# Substitutions in a two-helix minibinder against a DUF3179 domain-containing protein

The binder covers a long, mostly greasy helical face near the start of the target chain, then reaches across to a mixed patch of strands and loops. The target is a DUF3179 domain-containing protein from a Planctomycetaceae bacterium. Every structure and effect here is computed, not measured: each reported effect rests on how a structure prediction model scores the interface.

Target sequence: MKYSLRALCLCMLATAVAWGYLTYQDLNSSRNRYANLPDDPTGGTQMSTPGSMERIDRTFDAVSDSALQDDDIIIALEVNGVHYAYPKCRLSDIGAHVATEILGDIPIAVTYCNETECVRVFTGDAGGDRLDVTQEGLDEGKFVILVNGKNFFQDDESIPLQDYAFELVSWSQWKTEHPDGRVLADHVWE

Starting design, a 63-residue minibinder: SKQEEQDKRLIELMPERTGYMEKIQRIRERFDTGNGEVRRKIEKLLKELAEANIEMAEILAQN

The two are predicted to dock like this:
Amino acid sequence: MKYSLRALCLCMLATAVAWGYLTYQDLNSSRNRYANLPDDPTGGTQMSTPGSMERIDRTFDAVSDSALQDDDIIIALEVNGVHYAYPKCRLSDIGAHVATEILGDIPIAVTYCNETECVRVFTGDAGGDRLDVTQEGLDEGKFVILVNGKNFFQDDESIPLQDYAFELVSWSQWKTEHPDGRVLADHVWE
Amino acid sequence: SKQEEQDKRLIELMPERTGYMEKIQRIRERFDTGNGEVRRKIEKLLKELAEANIEMAEILAQN
Repeated sequence: MKYSLRALCLCMLATAVAWGYLTYQDLNSSRNRYANLPDDPTGGTQMSTPGSMERIDRTFDAVSDSALQDDDIIIALEVNGVHYAYPKCRLSDIGAHVATEILGDIPIAVTYCNETECVRVFTGDAGGDRLDVTQEGLDEGKFVILVNGKNFFQDDESIPLQDYAFELVSWSQWKTEHPDGRVLADHVWE
Repeated sequence: SKQEEQDKRLIELMPERTGYMEKIQRIRERFDTGNGEVRRKIEKLLKELAEANIEMAEILAQN
């Protein structure tokens, strides 16, 4: 038992260390993939290529079906009298920072990156198509989004979309105020 | 006993380490590792794997 367990652990340790080293080397070889990007906003941080951060299809749960903590912060929207909660924790995983949905015929894009904590919400014309907004990555401490095929810092005033009003509120408060509201369902890549 | 506690911790560490490796592999299969956010997520998981490896090595060295 002791001898057999020690031998197994030593083998697993050596394998995991070698695997980790090779994985790290592979990451380093990827860093220069974006050398040809025009107007590079990433000042030394690698940017994604289009398509690697494809839009995630998102759905909504009822308040009663949502497993959130009382102190979770949500991005709260009201669209045509319907209340929607976008919990920050459900926009925090890789590939999940931008949610583009049609809410009551209104196209809405919610953008949030947990590393910057900045929130911005965009809208379009009623009956219009889903907004063409996806995430690109983080550059110089700022979140970068792709809007209609062009890169913008999230806070760029020149983004050709209308801002939409939102509030930041705790889950405990919001669920009490809007028990019939709709909550962005969890999406986990892990 | 001390040895029994060490053995229990070694057994617990094995699935923790495999879990980190599996998460990393799932991310690499789905996302472009040239993306800075993807790379930082993988590096965080590699750090967690390294910390678990260090703990395992420390336990083994006490024998």

On the target, L5, L8, C9, M12, L13, A16, V17, W19, T23, Y24 and L27 form the helical face. The second patch includes M53, I94, H97, E115, G137 and W189. The binder's helix 1 lays L10, I11, M14, M21 and I24 along the first face, and helix 2 adds I42, L46, L49, M56 and L60. The loop between the helices places F31 against target M53, I94 and W189.

The starting design is the first current lead. A variant replaces it only if its predicted binding is stronger, and all its substitutions are then carried forward.

## R30K and A57L

The variant with R30K and A57L is predicted to bind about as well as the current lead. At the end of helix 1, R30 packs on target W189, and K30 does the same. On helix 2, A57 makes only slight contact with target L13, while the larger L57 packs against it. That extra contact brings no predicted gain.

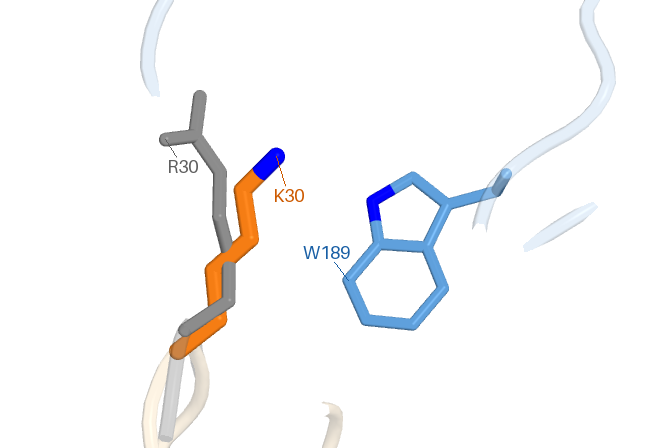
Close-up of R30K beside target W189, with the old side chain gray, the new one orange and the target residue blue. Throughout, dashed lines are the polar contacts of just the one model drawn; only those that persist from model to model count as bonds in the text.

## F31Y and V38L

With F31Y and V38L, predicted binding is weaker. F31, in the loop, packs on target M53, I94 and W189; V38, early in helix 2, only grazes M53. The variant's modelled pose is too uncertain to compare contacts. One possible reason is that tyrosine's hydroxyl suits this largely nonpolar pocket poorly, but V38L changes alongside it.

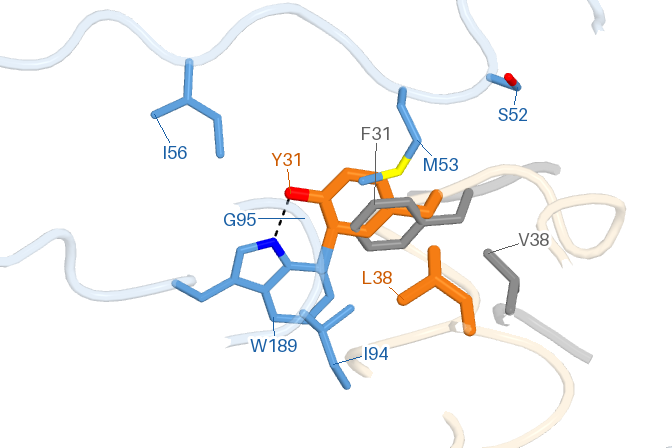
Close-up of F31Y and V38L near target S52, M53, I56, I94, G95 and W189.

## Q3K and R30K

The Q3K and R30K variant is level with the current lead in the prediction. Near the start of helix 1, Q3 packs on target K2, whereas K3 has only a passing contact with R6. K30 loses the hold on W189 that R30 has. Both contacts look peripheral, which may be why losing them costs nothing visible.

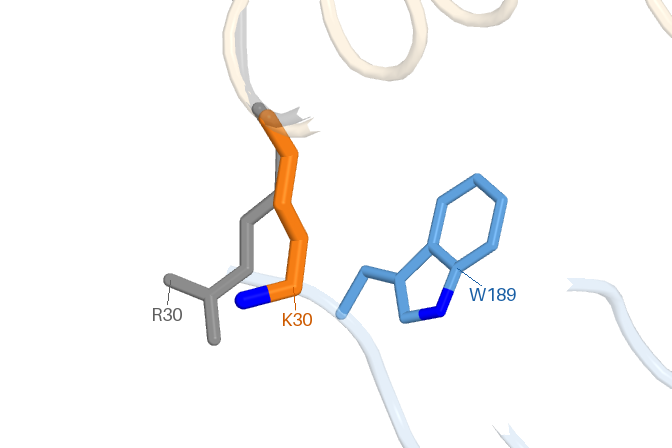
Close-up of R30K beside target W189.

## I11V and G34L

Together, I11V and G34L are strongly disfavored by the calculation. I11 packs on target L5 from helix 1, and G34 sits in the loop with light contact to S30, R33 and Y34. The variant has no reliable modelled pose, so the contacts cannot explain the large loss or assign it to either substitution.

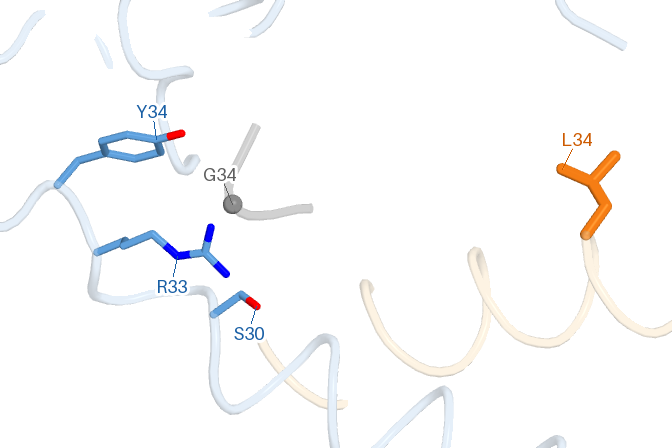
Close-up of G34L, laid onto the earlier design's pose, near target S30, R33 and Y34.

## F31K and G34A

The variant carrying F31K and G34A is expected to be a weaker binder. K31 still packs on target M53 and W189 but no longer on I94, and binder I27 also loses I94. A34 gains packing on S30 and Y34, while binder D32 loses its hydrogen bond to Y34. A charged lysine is probably a poor substitute for an aromatic ring here, though the two substitutions are not separated.

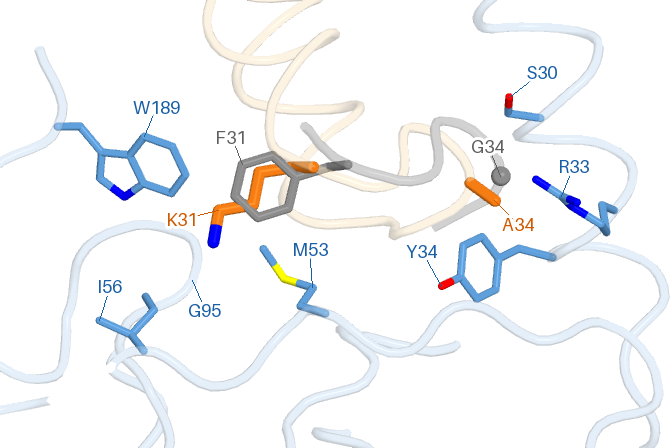
Close-up of F31K and G34A near target S30, R33, Y34, M53, I56, G95 and W189.

## R26G and G34L

For R26G and G34L, the calculation shows no clear change. R26, on helix 1, packs on target E190 and hydrogen-bonds to its backbone; G26 has no side chain to do either. L34 packs on S30 and Y34. Elsewhere, D32 loses its contacts with R33 and Y34, and K41 loses its salt bridge with D93. The new packing may offset these losses. G34L is evidently tolerated in this pairing, unlike in the one with I11V.

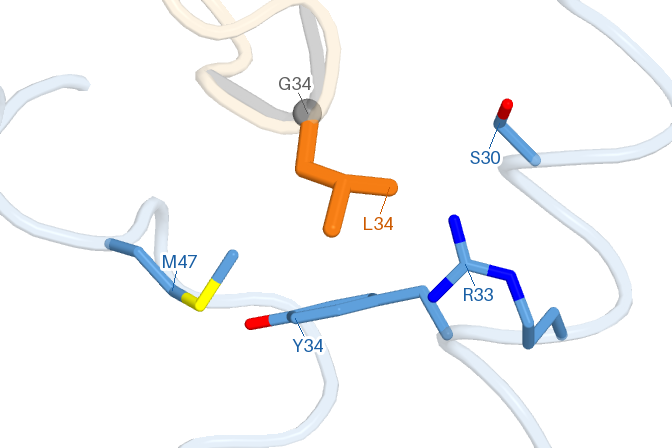
Close-up of G34L near target S30, R33, Y34 and M47.

## L10K and R40K

L10K and R40K put the variant far behind in the prediction. L10 packs on target C9 in the greasy helical face, and R40, on helix 2, forms a salt bridge with E115. No dependable pose is modelled for the variant. Burying lysine's charge at position 10 is a likely problem, since R40K at least keeps the positive charge, but the pair is untested apart.

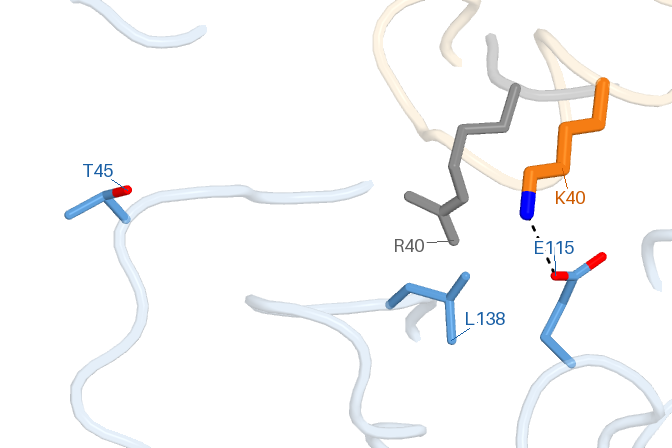
Close-up of R40K near target T45, E115 and L138.

## F31I and G34I

Changing the loop by F31I and G34I makes predicted binding much weaker. Isoleucine is nonpolar like phenylalanine but lacks the flat ring that F31 sets against M53, I94 and W189. At position 34, a branched side chain replaces none at all, which may strain the loop. The pose is too uncertain to say which matters more.

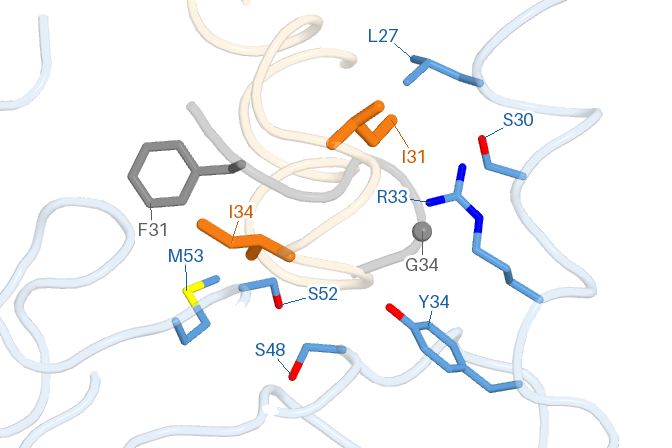
Close-up of F31I and G34I, laid onto the earlier design's pose, near target L27, S30, R33, Y34, S48, S52 and M53.

## D7E, L10Y and I11V

The triple variant D7E, L10Y and I11V comes out even with the current lead. Y10 still packs on target C9, so an aromatic residue appears acceptable at this spot. E7 and V11 lose the steady contact that D7 and I11 have with L5. Nearby, R17 gives up its hydrogen bond to the backbone of M12 and packs on A16, while L60 shifts from R6 packing to M1. These gains and losses seem to balance.

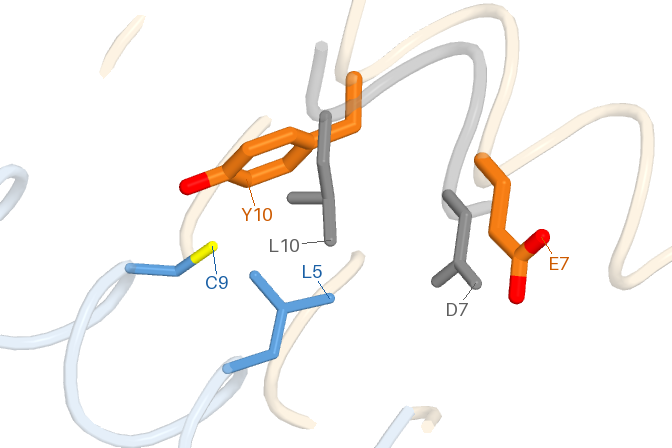
Close-up of L10Y and D7E near target L5 and C9.

## R28I, R39K and E43K

R28I, R39K and E43K together leave predicted binding essentially unchanged. I28 gives up the salt bridge of R28 with target D26 and most of its contact with T23. K39 exchanges packing on L27 and R31 for contacts with S30. K43 loses the salt bridge of E43 with R31, but packs on Y24 and L27 and hydrogen-bonds to N28. New contacts probably compensate for the lost ones.

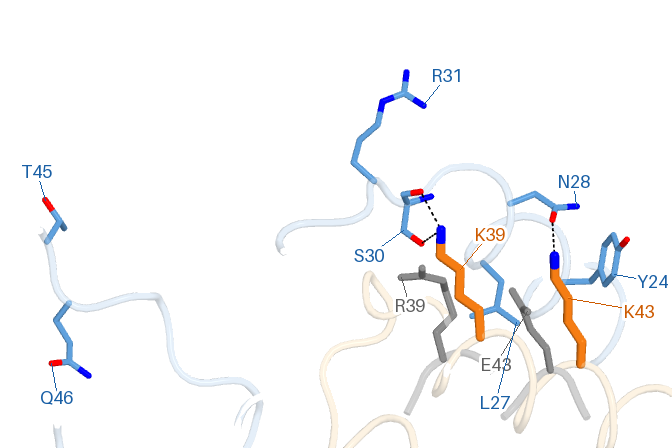
Close-up of R39K and E43K near target Y24, L27, N28, S30, R31, T45 and Q46.

## R17I and E43M

With R17I and E43M, the variant is favored by the calculation and becomes the current lead. I17, on helix 1, has only light contact with target M12 and A16, where R17 packed on M12 and hydrogen-bonded to its backbone. On helix 2, M43 trades the salt bridge with R31 for packing on Y24 and L27. Nonpolar side chains plausibly suit this greasy face better, though the gain belongs to the pair.

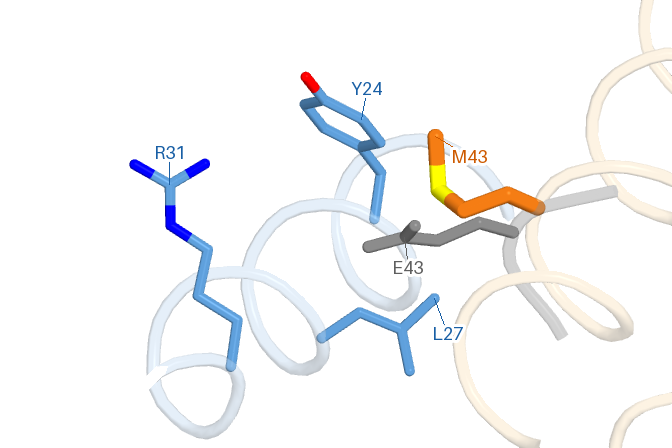
Close-up of E43M near target Y24, L27 and R31.

## I11V, V38T and L49P

The variant with I11V, V38T and L49P is predicted to bind far worse than the current lead. L49 packs on target W19 from the middle of helix 2. Proline there probably disrupts the helix, because it cannot supply the usual backbone hydrogen bond. The modelled pose is unreliable, and the other two substitutions may contribute.

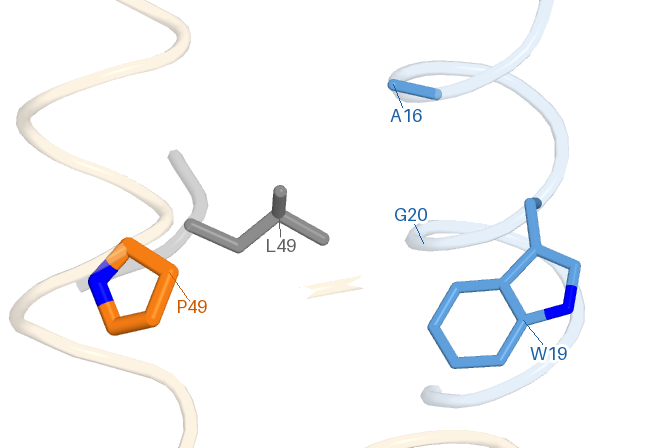
Close-up of L49P, laid onto the earlier design's pose, near target A16, W19 and G20.

## P15I, R30K and I59V

P15I, R30K and I59V give no meaningful change in predicted binding. Position 15 has no steady target contact before or after. K30 packs on W189, where R30 in the current lead only brushes G51 and S52. V59 loses the backbone hydrogen bond that I59 makes to R6, and D7 and D32 also lose contacts. The packing on W189 may offset these losses.

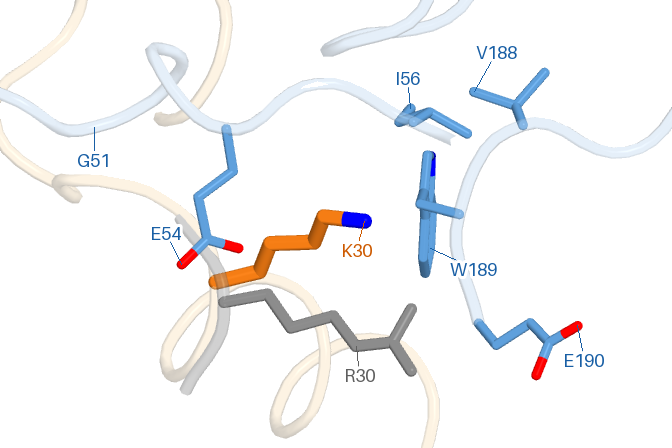
Close-up of R30K near target G51, E54, I56, V188, W189 and E190.

## R30K and N35I

Pairing R30K with N35I yields a stronger predicted binder, and the variant is the new current lead. K30 again packs on target W189. In the loop, N35 packed on Y34 and hydrogen-bonded to the backbone of E136; I35 packs on G137 instead. F31 regains M53, while D32 loses Y34. A nonpolar side chain may suit position 35, since R30K brought no gain in its other pairings, but N35I is not tested alone.

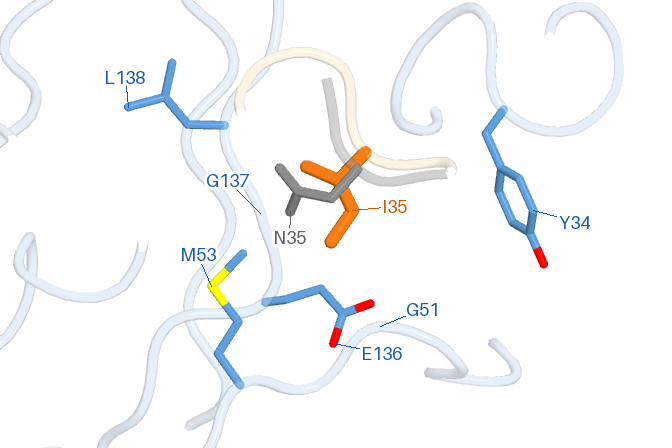
Close-up of N35I near target Y34, G51, M53, E136, G137 and L138.

## I35N, N53M and I59V

The variant with I35N, N53M and I59V comes out behind in the prediction. I35N restores asparagine, which packs on target Y34 and M53 rather than G137. M53 of the binder, on helix 2, keeps the contacts of N53 with L13 and V17 and adds A16. V59 again loses the backbone hydrogen bond to R6. Losing the nonpolar side chain at 35 is one plausible cause, but the contacts do not settle it.

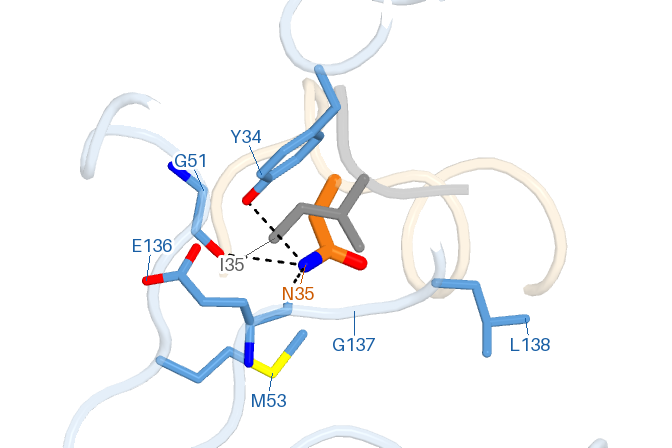
Close-up of I35N near target Y34, G51, M53, E136, G137 and L138.

## E37K and K41L

E37K and K41L are disfavored by the calculation. E37, at the start of helix 2, packs on target I94, H97 and L138 and hydrogen-bonds to H97; K37 has no steady contact. L41 gives up the salt bridge of K41 with D93 and packs on M47. The binder shifts, and I27 and F31 both lose I94. Removing the charge that pairs with D93 probably hurts, as may reversing the charge at 37.

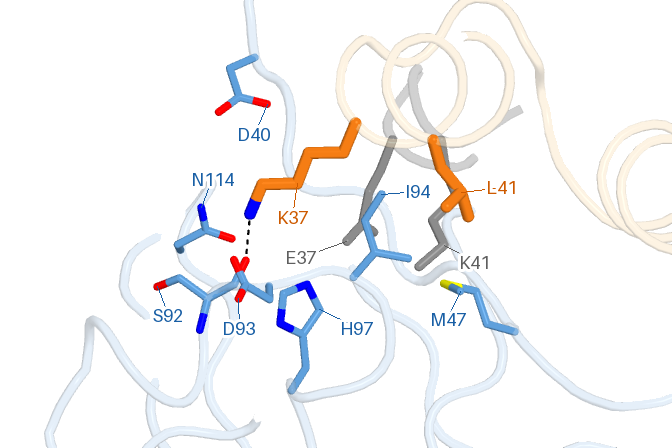
Close-up of E37K and K41L near target D40, M47, S92, D93, I94, H97 and N114.

## R28Y, K44E and N53M

Predicted binding is stronger with R28Y, K44E and N53M, and this variant becomes the current lead. Y28 keeps packing on target T23 and replaces the salt bridge with D26 by a hydrogen bond. Position 44 has no steady target contact either way. M53 again adds A16 to L13 and V17. Its larger nonpolar side chain plausibly fits that surface, although N53M also appeared in a weaker combination.

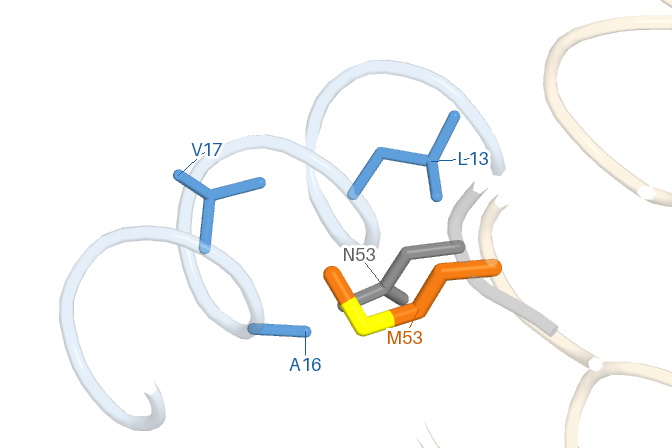
Close-up of N53M near target L13, A16 and V17.

## D32E and E37D

The variant with D32E and E37D is expected to be a much weaker binder. E32 gains a salt bridge with target R33. D37 keeps a hydrogen bond to H97 and gains one to Q135, but loses its packing on I94, H97 and L138. R40 also loses its salt bridge with D139. The shorter acid probably reaches less well, yet these contacts alone do not clearly explain so large a drop.

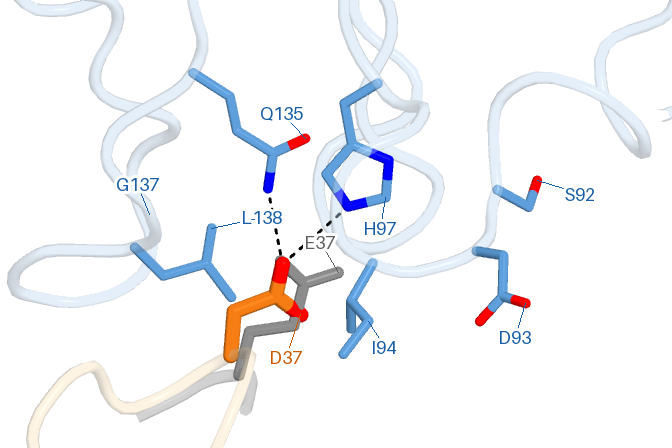
Close-up of E37D near target S92, D93, I94, H97, Q135, G137 and L138.

## The final design

The best design overall is the variant that added R28Y, K44E and N53M. It also carries R17I, E43M, R30K and N35I, and its predicted binding is far stronger than that of the starting design.

Final design: SKQEEQDKRLIELMPEITGYMEKIQRIYEKFDTGIGEVRRKIMELLKELAEAMIEMAEILAQN

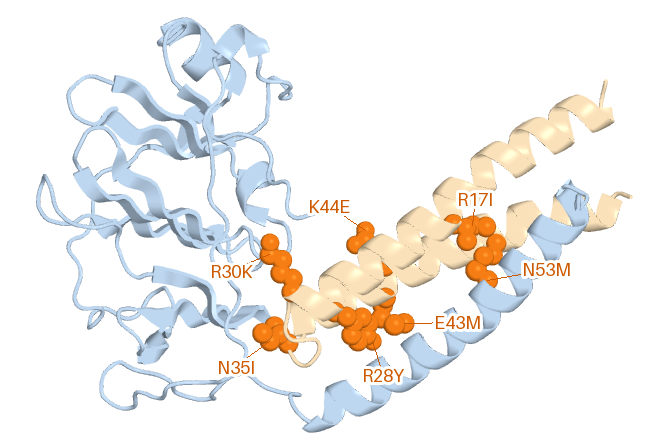
The whole final complex, with the target pale blue, the binder pale orange and the side chains that differ from the start shown as orange spheres.

## What this target wants from a binder

The predictions favor a continuous nonpolar stripe along the target's helical face. L10, I11, M14, M21 and I24 supply it from helix 1, with I42, M43, L46, L49, M53, M56 and L60 from helix 2. Position 10 appears to accept leucine or tyrosine, while lysine there coincides with a large loss. Methionine at 43 and 53 is part of the best design, though neither is tested alone. Proline at 49 is best avoided.

In the loop, phenylalanine at 31 is the safest choice: tyrosine, lysine and isoleucine all appear in weaker variants, each with a companion substitution. Isoleucine at 35 is favored over asparagine in both comparisons, again with other changes present. Position 34 is less clear, since leucine is tolerated in one pairing and not in another.

At the second patch, charge and reach both seem to matter. The predictions favor keeping glutamate at 37, near H97, and lysine at 41, facing D93, while R40 pairs with E115 and D139. Position 30 tolerates arginine or lysine, and position 28 can use tyrosine to hold T23 and D26. The broad advice is to match greasy with greasy along the helices, keep the aromatic ring in the loop, and save charged side chains for places where the target offers a partner.